User: The target is a carbohydrate-binding family V/XII protein from Burkholderiales.

Target sequence: MGRFFDKPERMDRAWREADRAAKSYADEHKGAPDPADRASLGIVHTGAVAFTQAMANEIALRTLELTDALEKRIEELETKPFAYDGPHEVGKTYAKGNFVTHDGSLWHCNYKTASRPGDGPAWTLAVKRGRDAR

Starting binder: SSLVKFVDKWVEKMTPGENIAFLQFLLRMLVEYGMYDEAIKVAEEQLKTGPKEVRAALEPILDLLNQ

The two are predicted to dock like this:
């Protein structure tokens, strides 16, 4: 969004002034393209079609970039809330805020880790298991 | 940008009248789709290299885009 769309009346006037300049040129030069006469457009029509395709490709590439950035932000936000992530799986990497069960106890992941609960400082015991839990 | 080079390539094949019709179409499309930075870049490049008739047709649009 820019200042341009804050003033729609000025935008309409600028386009009319550009239209007047183009029409004035066409009136002074026999054979100049006339948008009302499609047959007079020739290479202008071919170029317009090609430009539309180039513009569509540019929009698609930009959209993919924005979508990828948004997906990364959504993934980050969805992993920030505390969430139970099932029993601890060897080889799986856990993120800060995840909870797992391991050896009957509930553990909280303090920072991104692939270590096991109890093997280092990445895990904090949240709920201690009872004697019957194995 | 790639659109600036694309436009330069096409206008080389065109008369000034064809230029005016083509560039007004492009700039309307770019503005309509919110591609304001690209519209400014295309217009500025064509003002540097284009004939006076093309510049006269483009100036109102570029003046608005730069405000």
């Amino acid at each position: 969004m820019g200042r341009f769309f804050d003033k729609p009346e000025r935008m309409d006037r600028a386009w009319r002034e550009a239209d007047r300049a183009a029409k004035s040129y066409a009136d002074e030069h026999k054979g100049a393209p006339d948008p009302a006469d499609r047959a007079s457009l020739g290479i202008v029509h071919t170029g317009a079609v090609a430009f539309t395709q180039a513009m569509a490709n540019e929009i698609a590439l930009r959209t993919l970039e924005l979508t990828d950035a948004l997906e990364k932000r959504i993934e980050e936000l969805e992993t920030k809330p505390f969430a139970y992530d099932g029993p601890h799986e060897v080889g799986k990497t856990y993120a800060k805020g995840n909870f797992v069960t391991h050896d009957g106890s509930l553990w909280h992941c303090n920072y991104k880790t692939a270590s096991r609960p109890g093997d280092g400082p990445a895990w904090t015991l949240a709920v201690k298991r009872g004697r019957d839990a194995r | 940008s790639s659109l600036v080079k694309f436009v330069d390539k096409w206008v080389e094949k065109m008369t000034p009248g064809e230029n005016i019709a083509f560039l007004q179409f492009l700039l309307r499309m770019l503005v309509e789709y919110g591609m304001y930075d690209e519209a400014i870049k295309v217009a500025e490049e064509q003002l540097k290299t284009g004939p006076k008739e093309v510049r006269a047709a483009l100036e109102p649009i570029l003046d608005l885009l730069n405000q």

Every structure and binding effect here comes from computation rather than experiment.

If the binder carries W10M, does it bind more strongly?

Advisor: No, binding is predicted to weaken. Binder Trp10 lies across the target's Ile43, Thr46, Gly47 and Ala50, whereas the methionine variant cannot be placed reliably. A slim side chain probably covers this shallow helical surface less well than a broad ring.

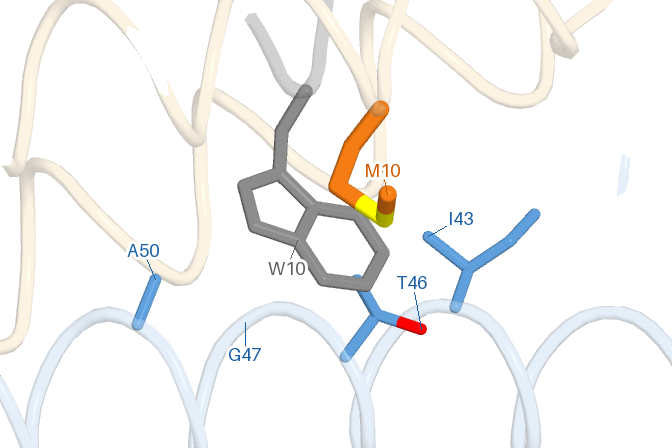
W10M beside target Ile43, Thr46, Gly47 and Ala50, with the old side chain gray, the new one orange and target residues blue. Only one of the repeated predictions is pictured each time, with dashes for its possible hydrogen bonds; some don't hold up in repeat predictions, and the text doesn't count them.

User: What is the expected outcome of Q24E?

Advisor: Probably diminished binding. Gln24, on the binder's second helix, hydrogen-bonds to the backbone of target Ala18. With glutamate the pose becomes uncertain, perhaps because it cannot donate that bond and brings negative charge near target Asp19.

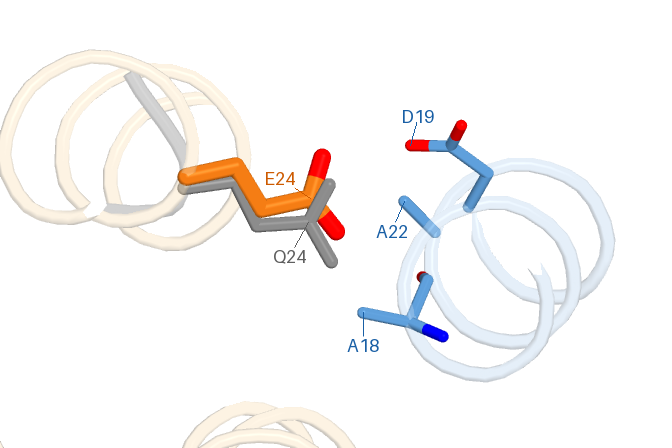
Q24E overlaid on the earlier pose, with target Ala18, Asp19 and Ala22.

User: Claim: E38D binds better than the incumbent. Agree or disagree?

Advisor: Agree, it is predicted to bind better and becomes the incumbent. On the binder's third helix, Glu38 sits near the like-charged target Glu58. The shorter aspartate forms a salt bridge with target Arg62, apparently exchanging repulsion for attraction, although binder Met35 loses touch with target Glu58.

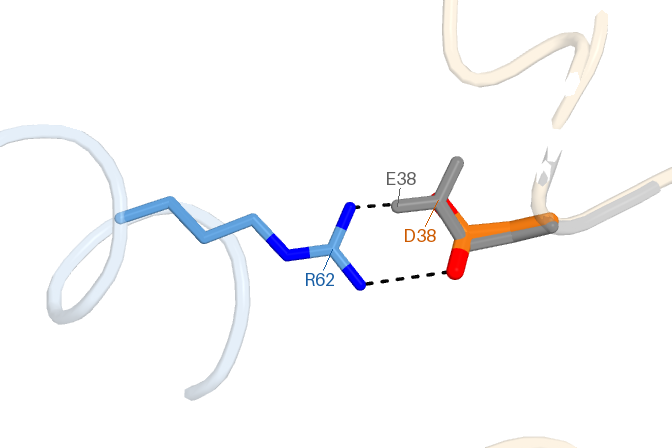
E38D with target Arg62.

User: Would adding Y33E strengthen binding?

Advisor: No, modelled binding weakens. Both side chains touch target Met55, but a carboxylate likely suits that nonpolar neighbour less than a ring does. Further along the second helix, binder Ile20 and Ala21 lose packing, and Gln24 loses its hydrogen bond.

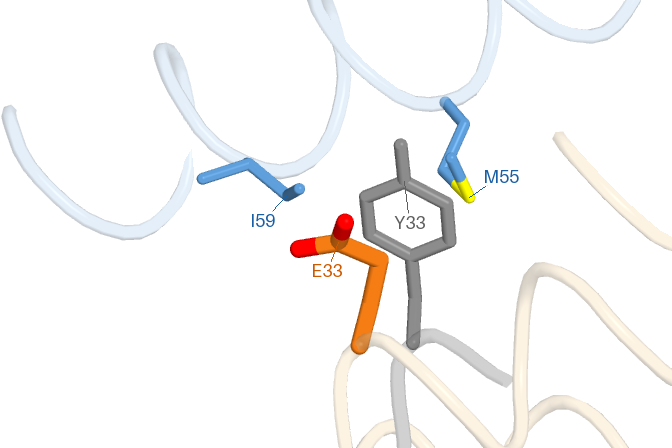
Y33E with target Met55 and Ile59.

User: What should I expect from M14F/L30Y?

Advisor: Probably greatly diminished binding, with no dependable pose predicted. The binder's loop residue Met14 rests on target Ile43, and its helical Leu30 on target Phe51 and Met55. Aromatic rings may crowd these sites, but the trial cannot separate the edits.

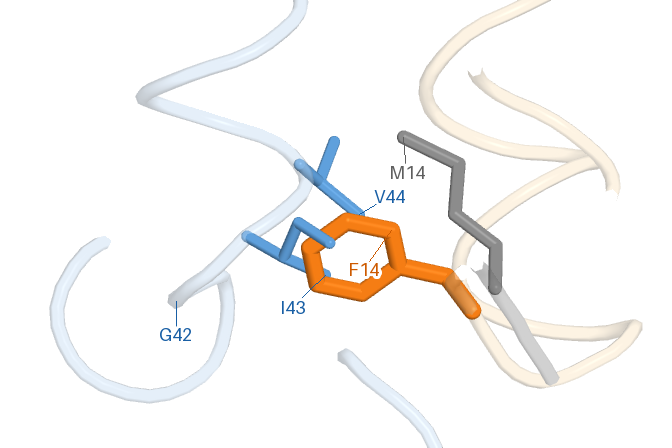
M14F overlaid on the earlier pose, with target Gly42, Ile43 and Val44.

User: Claim: K13L beats the incumbent. Do you agree?

Advisor: I disagree; predicted binding is far worse. Lys13, on the binder's first helix, leans on target Ile43, and the variant has no trustworthy placement. Leucine ought to suit that neighbour, so the contact does not explain the loss.

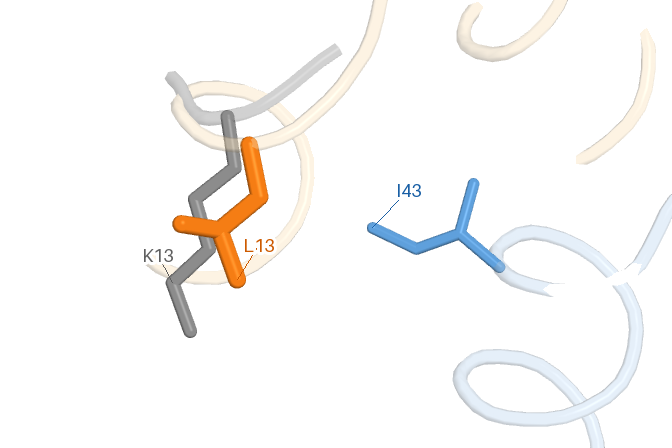
K13L with target Ile43.

User: With G17N, does binding get stronger?

Advisor: No, it is expected to weaken. The binder's loop residue Gly17 only grazes target Tyr25, Ala32 and Pro33. Asparagine settles against Tyr25, but binder Ile20 loses that same ring, and binder Arg28 loses its salt bridge to target Asp19. The added side chain may nudge the adjoining helix out of place.

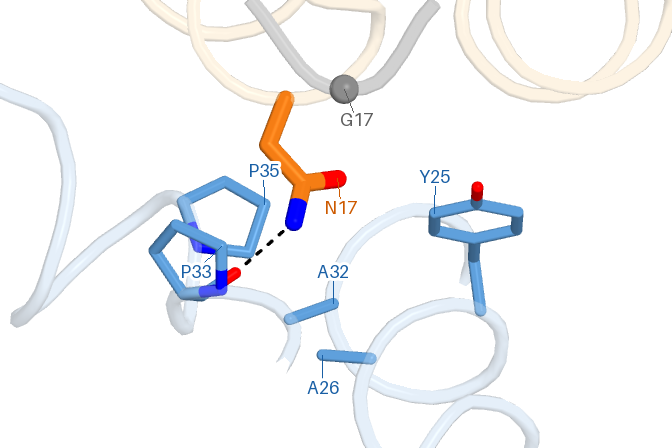
G17N with target Tyr25, Ala32 and Pro33.

User: How is W10N expected to fare?

Advisor: Probably much weaker binding. The tryptophan's spread from target Ile43 to Ala50 gives way to an unresolved pose. Small, polar asparagine does worse than methionine, suggesting that both size and hydrophobicity matter here.

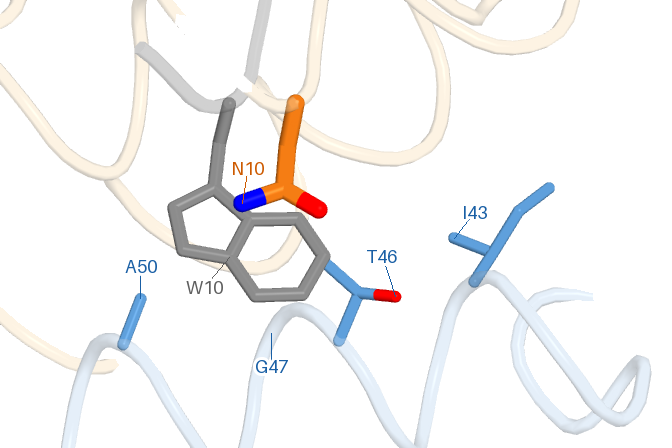
W10N with target Ile43, Thr46, Gly47 and Ala50.

User: Agree or disagree: F6R is a better binder than the incumbent?

Advisor: Disagree; computed binding is far worse. Phe6, on the binder's first helix, nestles against target Ala50, Phe51 and Ala54. The arginine variant docks unconvincingly, plausibly because this nonpolar patch offers its charge no partner.

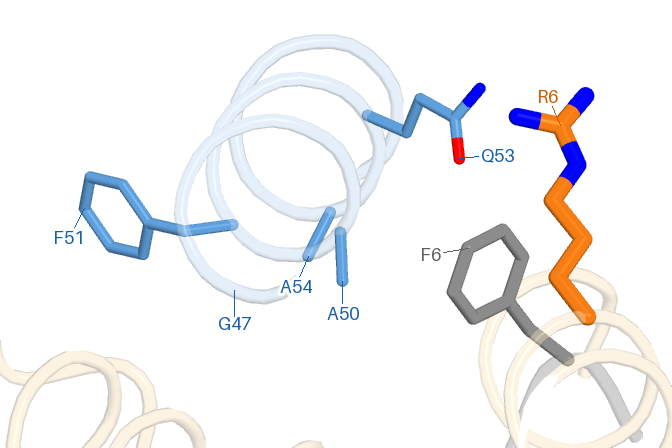
F6R with target Ala50, Phe51 and Ala54.

User: If the binder carries L27F, does it hold more tightly?

Advisor: No, the prediction is weaker binding. Either residue only brushes target Trp15. Meanwhile binder Gln24 loses its hydrogen bond, and binder Pro60 and Ile61 part from target Glu17 and Ala14, respectively. The larger ring may disturb how the binder's helices sit together.

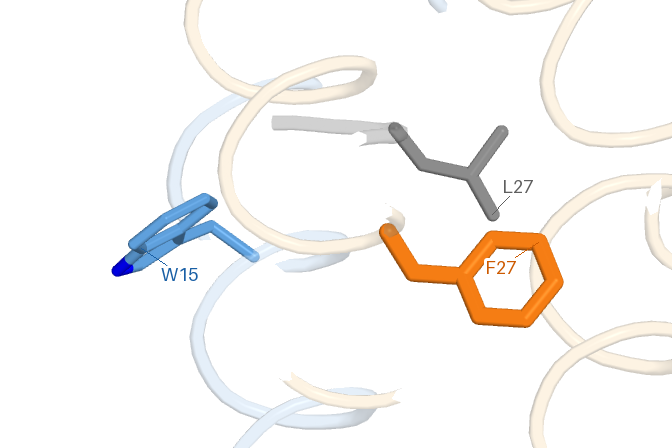
L27F with target Trp15.

User: What is the likely effect of R28M?

Advisor: Sharply diminished binding is predicted. Binder Arg28 lies against target Trp15 and pairs with target Asp19, while the variant's position is unclear. Methionine lacks the flat, charged group that can serve both neighbours, which may account for the drop.

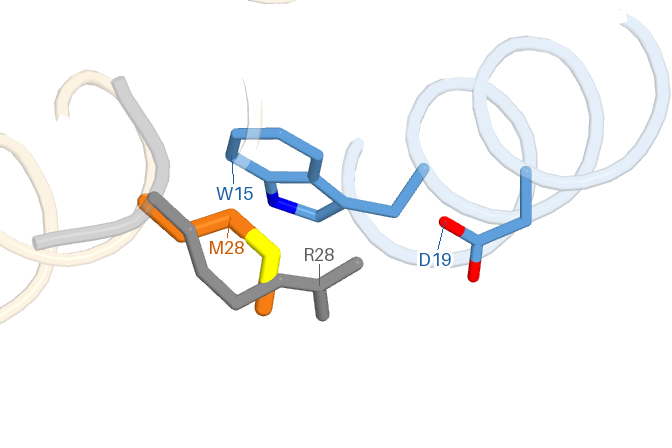
R28M overlaid on the earlier pose, with target Trp15 and Asp19.

User: Claim: I20L/L65Y improves on the incumbent. Agree?

Advisor: Disagree; it is modelled as far worse, with no reliable pose. In the incumbent, Ile20 fits against target Ala22 and Tyr25, and the backbone of binder Leu65 hydrogen-bonds to target Arg3. Altered branching, added bulk or both could be responsible.

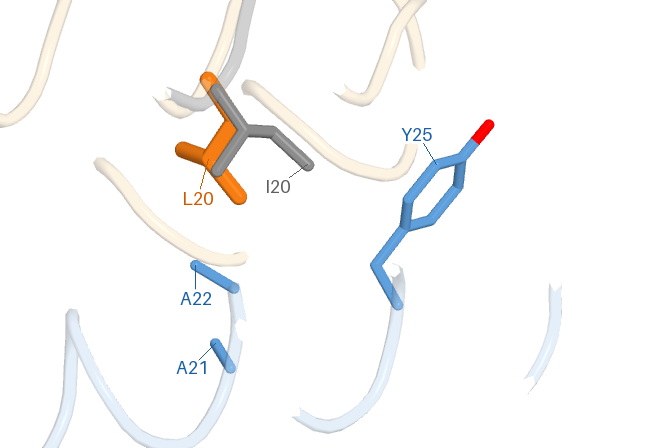
I20L overlaid on the earlier pose, with target Ala21, Ala22 and Tyr25.

User: Would A57V make binding stronger?

Advisor: Yes, predicted binding strengthens, and the edit is kept alongside E38D. Ala57, on the binder's fourth helix, hardly reaches target Ala18 and Ala21. Valine meets target Ala21 and Ala22, probably filling space above these small residues. Binder Gln24 also gains a hydrogen bond to target Asp19, though some packing disappears, including binder Lys13 against target Ile43.

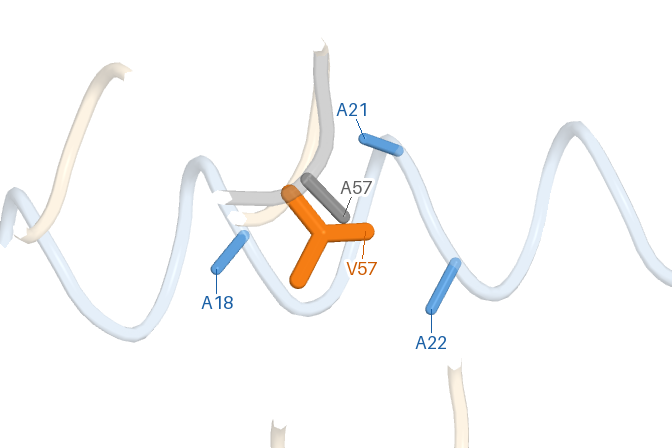
A57V with target Ala18, Ala21 and Ala22.

User: What outcome is expected for L26A/A56P?

Advisor: Probably improved binding, so both join the incumbent. Binder Ala26 keeps leucine's contact with target Phe51, and binder Phe22 now reaches that ring and target Ala48. Binder Pro56, like the alanine before it, only skims the target around Ala21. Trimming the leucine may allow closer seating, but neither edit can be credited alone.

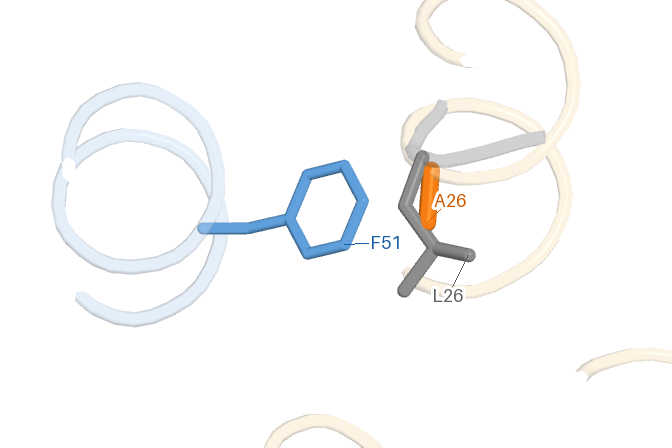
L26A with target Phe51.

User: Claim: P60H binds better than the incumbent. Agree or disagree?

Advisor: Disagree; it is predicted to bind far worse. Histidine retains proline's contacts with target Ala14 and Glu17 and adds a hydrogen bond to the latter. However, binder Val57 loses target Ala22, and binder Ile61 loses target Ala14. The bulkier ring may lever the fourth helix away.

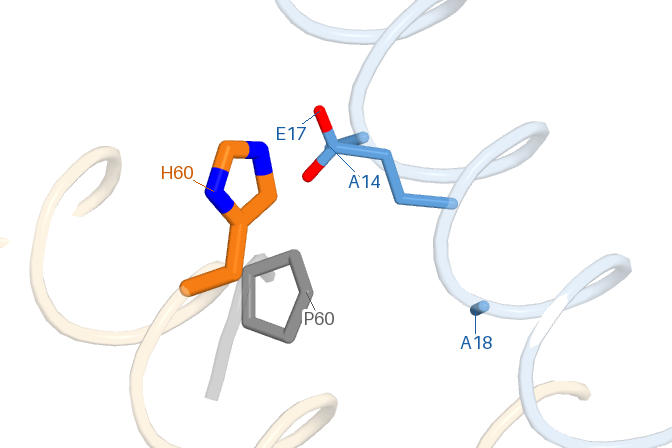
P60H with target Ala14, Glu17 and Ala18.

User: If the binder carries E18W, does binding strengthen?

Advisor: Yes, it is predicted to strengthen, and the edit stays. Glu18, at the start of the binder's second helix, touches target Pro33, Ile43 and Val44. Tryptophan spans the target's loop residues Pro33, Asp34 and Pro35 and its helical Ser40, Leu41 and Val44. Binder Thr15 also gains a hydrogen bond to target Ser40. This wider coverage seems to outweigh the loss of binder Arg28's salt bridge.

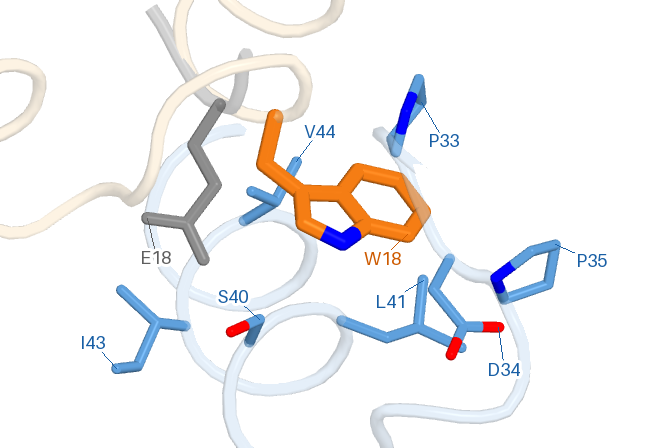
E18W with target Pro33, Asp34, Pro35, Ser40, Leu41 and Val44.

User: Which design ranks highest overall?

Advisor: The E18W/L26A/E38D/A56P/A57V variant, which has a confidently modelled interface and far better predicted binding than the start.

Its sequence: SSLVKFVDKWVEKMTPGWNIAFLQFALRMLVEYGMYDDAIKVAEEQLKTGPKEVRPVLEPILDLLNQ

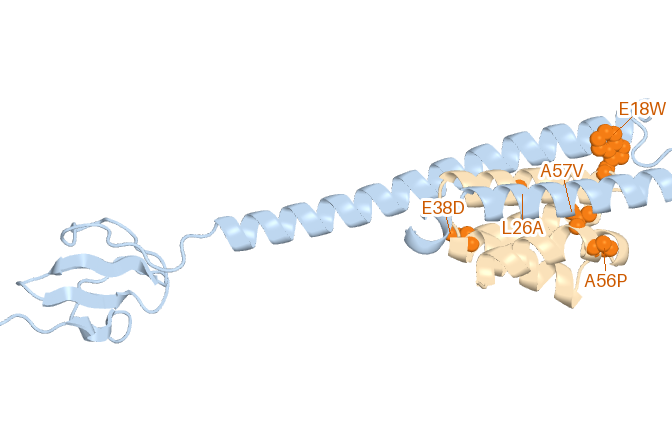
The whole final complex, with the target pale blue, the binder pale orange and side chains that differ from the start as orange spheres.

User: What does this target want from a binder?

Advisor: The predictions favor broad nonpolar coverage of the target helix running through Ile43, Phe51 and Met55. The binder supplies it with aromatic Phe6, Trp10 and Tyr33, while its Trp18 extends that coverage to the target loop around Pro33. Opposite target Ala21 and Ala22, binder Val57 is preferred to alanine, with compact Pro60 nearby. Support for binder Met14, Ile20, Ala26, Leu30, Pro56 and Leu65 comes only from paired edits.

Among the binder's polar positions, they favor Asp38 facing target Arg62, neutral Gln24 near target Asp19, and Arg28 against target Trp15.

They disfavor smaller or charged replacements for the aromatic anchors, leucine at binder position 13, and the bulkier residues tried at binder positions 17, 27 and 60, where even a new local contact can come with lost packing elsewhere.